Side-chain requirements of a minibinder against a DUF473 protein

A surface that mixes charged and hydrophobic groups poses a chemical problem: a binder must cover the nonpolar parts while compensating the polar groups it takes out of water. The target here, a DUF473 domain-containing protein from Methanosarcinales, presented such a surface across strands, helices and loops. None of the binders was made or assayed, and all structures and binding effects were predictions.

The target sequence was: MEYVALTGIAENVMRELKNDTLRTVEIRSPHNFFTALKLNVGDFVFLTHTSIQDLTSGTTGVVARIMKHQISTHRTFSSTETFYEERETTTARIQLDPRASARVRKVHSNDIGEITRVEAELLSCYEAR

The starting minibinder, of 63 residues, was: NNPDDGSYFRLILRRIYPKKSGPKPLKQVIFVDKDGNEEVYPYETEEQKEEIIREYVRRAEQQ

This is the structural model for those sequences.
Amino acid sequence: MEYVALTGIAENVMRELKNDTLRTVEIRSPHNFFTALKLNVGDFVFLTHTSIQDLTSGTTGVVARIMKHQISTHRTFSSTETFYEERETTTARIQLDPRASARVRKVHSNDIGEITRVEAELLSCYEAR
Amino acid sequence: NNPDDGSYFRLILRRIYPKKSGPKPLKQVIFVDKDGNEEVYPYETEEQKEEIIREYVRRAEQQ
Repeated sequence: MEYVALTGIAENVMRELKNDTLRTVEIRSPHNFFTALKLNVGDFVFLTHTSIQDLTSGTTGVVARIMKHQISTHRTFSSTETFYEERETTTARIQLDPRASARVRKVHSNDIGEITRVEAELLSCYEAR
Repeated sequence: NNPDDGSYFRLILRRIYPKKSGPKPLKQVIFVDKDGNEEVYPYETEEQKEEIIREYVRRAEQQ
């Protein structure tokens, strides 16, 4: 099964997901943030602690379903004698329902600057909530 | 308070509008690393903005 991947996830977050814990995560890294912007509620994603450059066949992780997806934009404005300035910051928060542990069979794309896709096999499925 | 993914960079879009008429706004992408260091890149088009972001991610992932 092919999944979009989120990489470099903190070990404590992965531990919670592996224990079948519903978890909201705040995505901060540029790579994962770019990926998160293209995800939707109901999508399945593969999550791993492994960095994008170390991702390979045999990497283990968790497949989770996106239950909530929030993109928040904060804008600040300032004015000087000579110009107006606008600054915009965007944050992604996603709620993940873990569905299965999984192992990567093949990495389809891990080119830097692109969305990473993996083919993964499910190892054990978690109970539905 | 646990960090959620393995690295932290903030992306800031900055627009500067001169108060005098005529000039186009200056548009910038600003990347702020975990230590607060800033890298600033000007752009004019959305395509240029996206390429700047891809290149930054590429460098950050190569270490």

Each candidate was built on the current lead, and its substitutions were kept only if predicted binding improved. Residues below are the binder's unless assigned to the target.

The predicted affinity of R10Y/I16L came out ahead of the starting design, making it the current lead. In the first strand, Y10 lay against target R28, where arginine had found no steady partner, and L16 kept target F83 while adding E85. Replacing a positive charge near a target arginine may have helped.

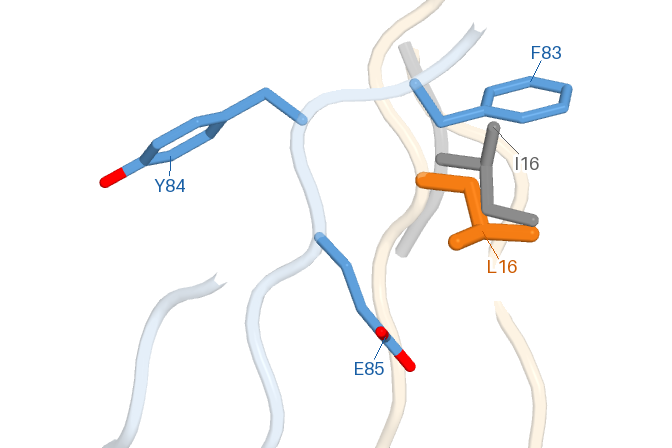
I16L beside target F83, Y84 and E85, with the old side chain gray, the new orange and target residues blue. Throughout, dashed lines are the polar contacts of just the one model drawn; the text counts only contacts that most of the models share.

Modeling suggested that with P3F/F9P/E61A the binder gained affinity, and all three were kept. In the N-terminal loop, F3 added target E26 to its R28 contact, and P9 settled onto target P30, which phenylalanine had only grazed. In the helix, A61 exchanged target H31 and I52 for I112.

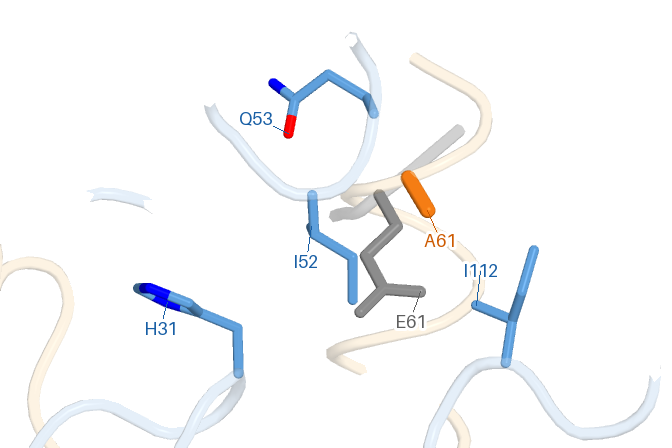
E61A beside target H31, I52, Q53 and I112.

For D4W/Y17L, predicted binding deteriorated relative to the current lead. W4 rested on target E26 and R28 but lost the backbone hydrogen bond to target A10. L17 preserved strand pairing with target Y84, without tyrosine's packing there or its hydrogen bond to target E86.

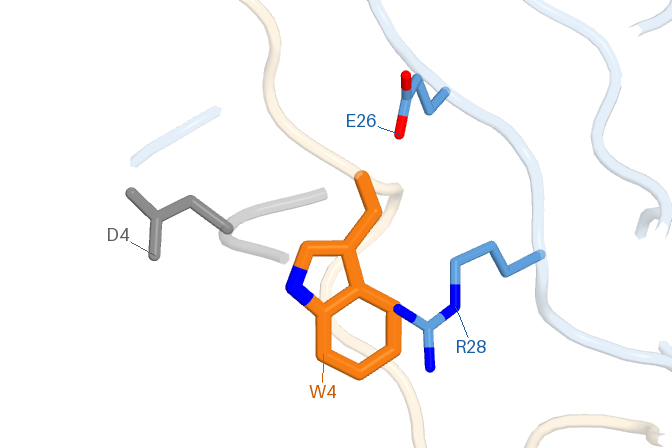
D4W near target E26 and R28, with the old binder overlaid on the new pose.

P18E/K19V/Y56Q weakened computed binding. E18 still met target F83, but V19, just past the first strand, gave up lysine's hydrogen bonds to target S79 and T80, which a hydrocarbon side chain cannot form. In the helix, Q56 lost target P30.

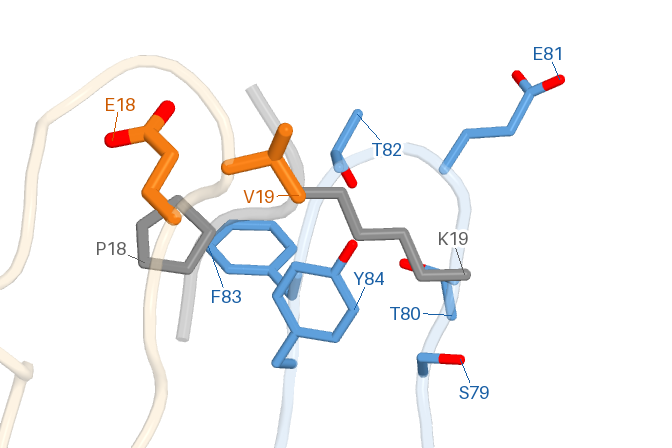
K19V and P18E beside target S79 through Y84.

Swapping in F3Y/E38N was predicted to leave a weaker binder. Y3 moved from target E26 and R28 to E16 and R23, while neutral N38, in the third strand, lost a salt bridge to target R87.

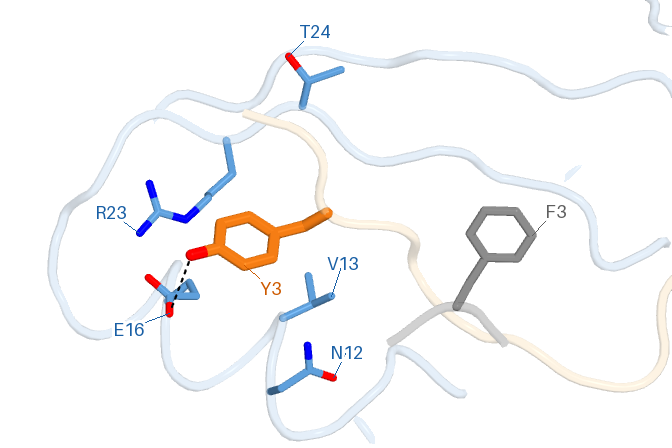
F3Y near target V13, E16 and R23, with the old binder overlaid on the new pose.

The computed affinity of S7G/R15K exceeded that of the current lead, which it replaced. Serine had only brushed target S29, whereas the G7 backbone hydrogen-bonded to target R28, perhaps because glycine let the loop bend more freely. K15 met target E86 just as arginine had.

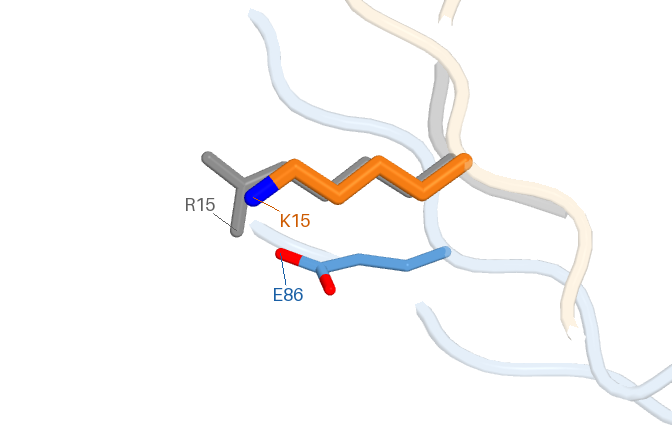
R15K beside target E86.

Modeling indicated that with Y10L/A61E the binder lost a great deal of affinity. L10 retained target R28 but no longer reached T89, and E61 shifted from target I52 to G113. Either the missing ring or the added charge could have been responsible.

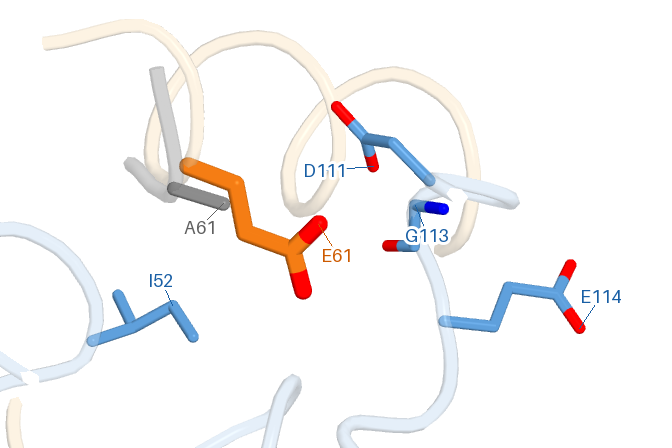
A61E beside target I52, D111, G113 and E114.

With K15R/V57Y, predicted binding declined. R15 kept its backbone pairing with target E86 but lost the packing there. In the helix, Y57 traded target P30 and G113 for I52 and hydrogen bonds to T116, so the smaller valine may have fitted this patch better.

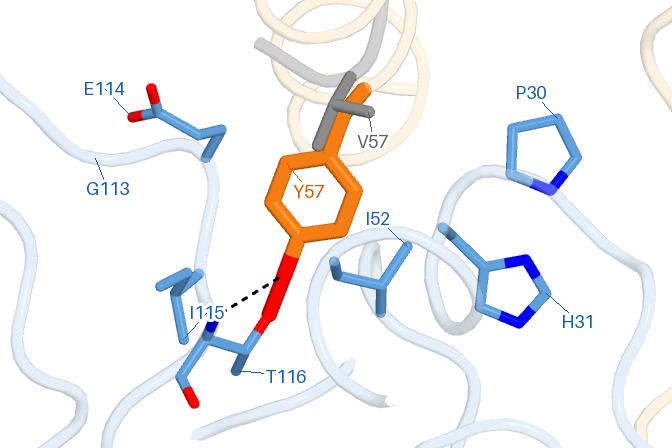
V57Y beside target P30, H31, I52, G113 and T116.

N2L/L11F strengthened predicted binding and was carried forward. Where asparagine had no stable contact, L2 lay against target V13 and R23 and paired with the backbone of target E26. In the first strand, F11 reached target F33. The added hydrophobic contact plausibly outweighed the loss of a salt bridge from D4 to target R23.

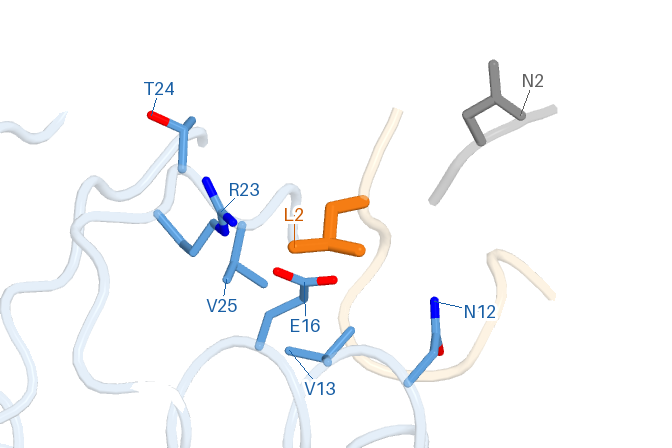
N2L near target V13, R23 and V25, with the old binder overlaid on the new pose.

The predicted affinity of Y10K/K19H/V57R fell far behind the current lead. K10 lost target T89 and scarcely met the like-charged target R28. R57 left target P30 and H31, although it gained hydrogen bonds to target G113 and E114. H19 preserved most of lysine's contacts, making the other two substitutions the likelier causes.

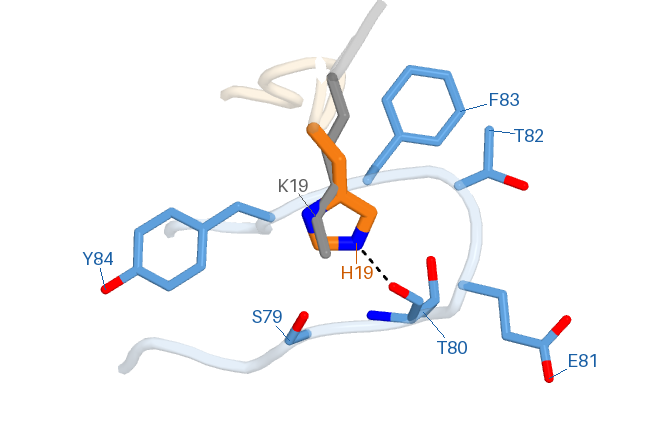
K19H beside target S79 through Y84.

In the models, K15N/Y17F/A61E cost the binder much of its affinity. N15 replaced packing with a hydrogen bond at target E86, and F17 kept tyrosine's contacts with target Y84. E61 moved from target Q53 and I112 to I52, and elsewhere L2 lost target V13 and E26.

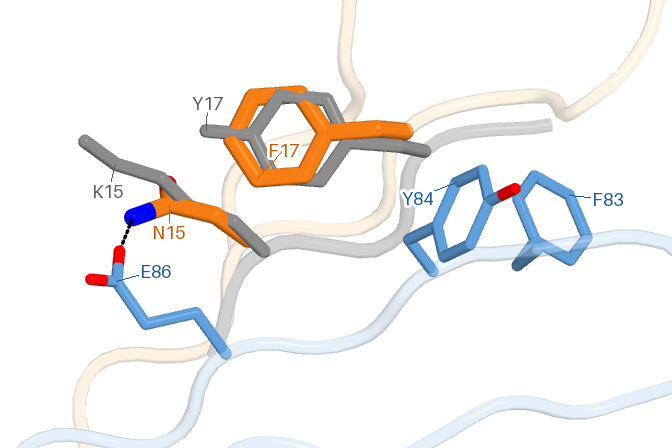
Y17F and K15N beside target F83, Y84 and E86.

For F3V/A61W, computed binding deteriorated sharply. V3 touched target R28 but no longer spanned across to E26. W61 lay on target I52 and S109 instead of Q53 and I112, suggesting that the indole was too large for the place alanine had occupied.

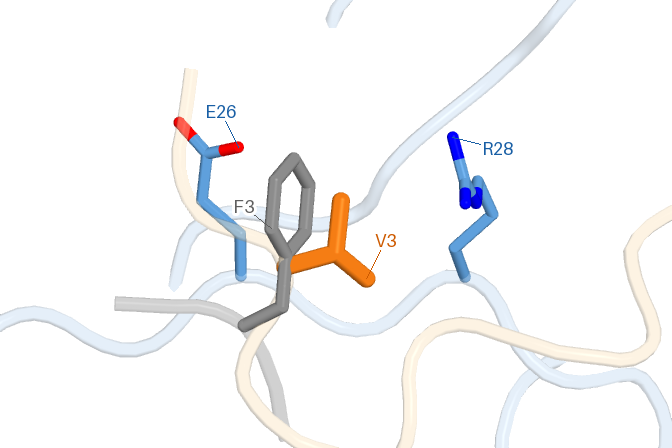
F3V beside target E26 and R28.

L2M/K15L weakened predicted binding. Though also hydrophobic, M2 lost leucine's contacts with target V13 and R23 and its backbone pairing with target E26. L15 kept lysine's contacts but removed a positive charge beside the acidic target E86.

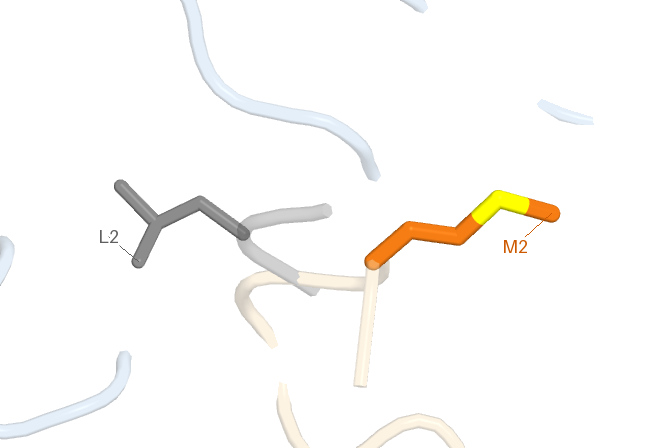
L2M, with the old binder overlaid on the new pose and no target residue near enough to draw.

Introducing L13Q/A61H was expected to give a much weaker binder. Q13 kept its strand pairing with target E88 and added a hydrogen bond to it. H61, however, left target Q53 and I112 for I52, and Y10 lost target T89.

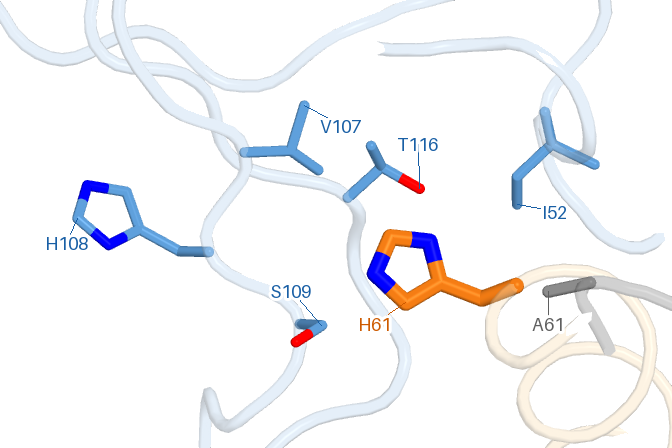
A61H near target I52, H108 and S109, with the old binder overlaid on the new pose.

The modeled affinity of G7A/R58E came out far below the current lead. A7 retained the backbone hydrogen bond to target R28. In the helix, E58 still touched target I112 but lost arginine's hydrogen bond to its backbone, and R54, V57 and A61 each lost a contact. The charge reversal may have unsettled the helix's fit.

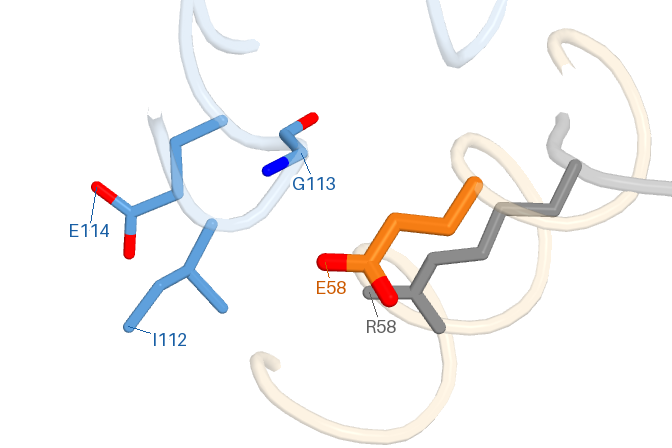
R58E beside target I112, G113 and E114.

Modeling suggested that with I53L/A61N the binder lost affinity. In the helix, L53 held target F34 but released P30, while N61 exchanged target Q53 and I112 for I52, as histidine had.

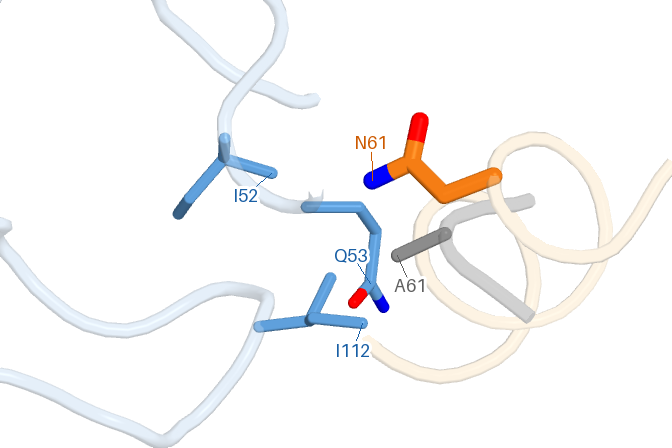
A61N beside target I52, Q53 and I112.

With L16M/Y56R, predicted binding worsened. M16 kept target F83 but lost E85, and R56 had no lasting target contact. Like glutamine earlier, arginine failed to replace the tyrosine ring against target P30.

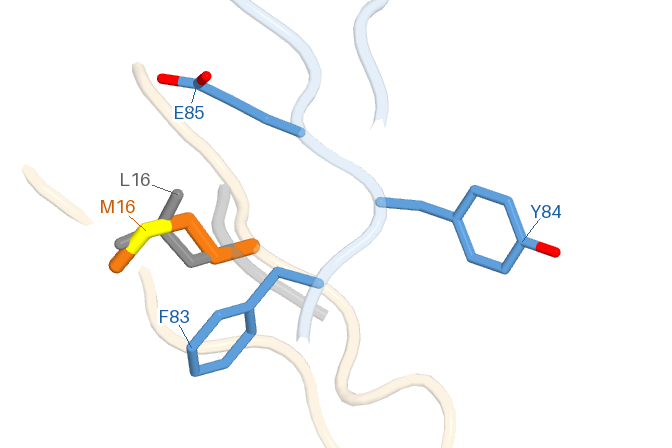
L16M beside target F83, Y84 and E85.

F11M/R54D greatly weakened computed binding. M11 lost the aromatic contact with target F33. R54 had lain on target F34 and G113 and formed a salt bridge with target E114, whereas D54 set a negative charge against that glutamate, probably turning attraction into repulsion.

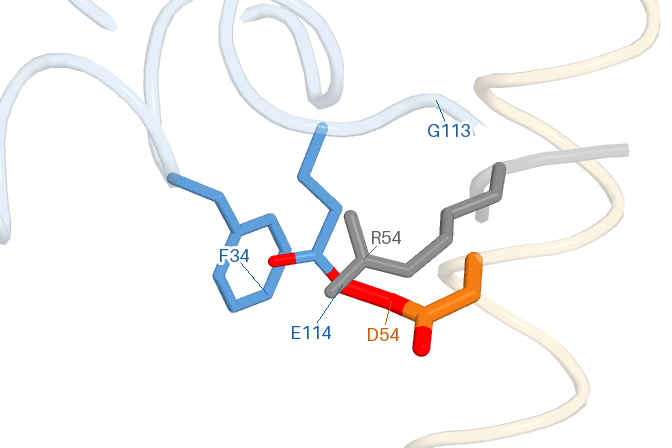
R54D beside target F34, G113 and E114.

Swapping in L2M/F11W/K15V left a weaker binder in the predictions. W11 kept target F33 and added P30, but M2 again lost leucine's contacts, and V15 retained only backbone pairing with target E86. Tryptophan itself was therefore not necessarily at fault.

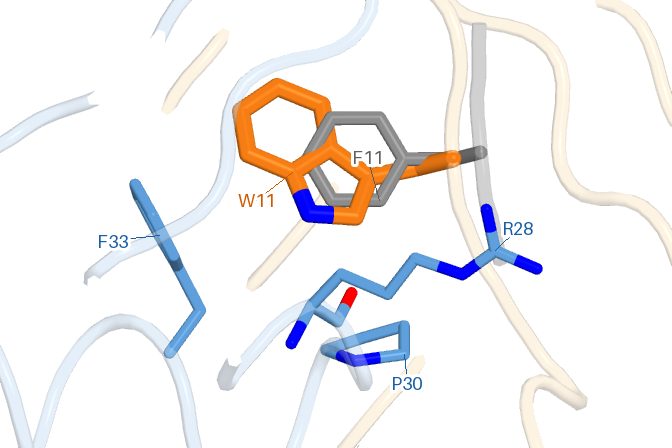
F11W beside target R28, P30 and F33.

The best design overall was the candidate that introduced N2L/L11F, carrying in all N2L/P3F/S7G/F9P/R10Y/L11F/R15K/I16L/E61A. It was predicted to bind far better than the starting design, with a confidently modeled interface.

Its sequence was: NLFDDGGYPYFILRKLYPKKSGPKPLKQVIFVDKDGNEEVYPYETEEQKEEIIREYVRRAAQQ

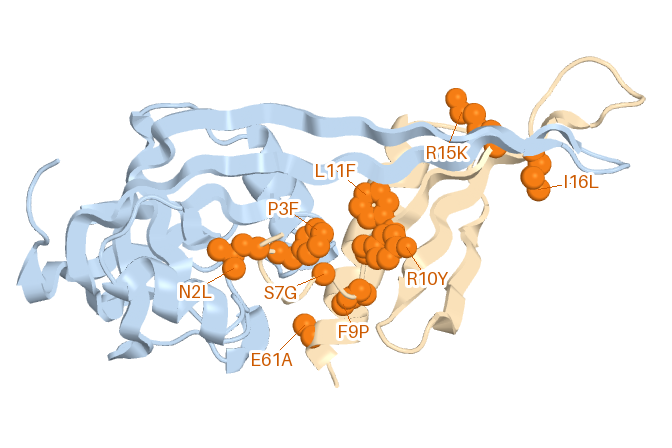
The final complex, with the target pale blue, the binder pale orange and side chains that differ from the start as orange spheres.

Because no substitution was tried alone, preferences at individual positions remained inferences. In the N-terminal loop, the predictions favored leucine at 2 against target V13 and R23, phenylalanine at 3 across target E26 and R28, a hydrogen-bonding aspartate at 4, glycine at 7 and proline at 9. In the first strand, they favored aromatic rings at 10 and 11, facing target R28 and F33 respectively, lysine at 15 and leucine at 16. The backbone at 13, 15, 17 and 19 paired with target E88, E86, Y84 and T82, and this pairing survived every substitution at those positions.

Along the helix, the predictions favored I53, Y56 and V57 as a largely nonpolar cover for target P30, arginines at 54 and 58 toward the target loop from I112 to E114, and a small alanine at 61. They disfavored designs with acidic residues at 54 or 58, larger side chains at 57 or 61, methionine at 2, or no ring at 3, 10, 11 or 56.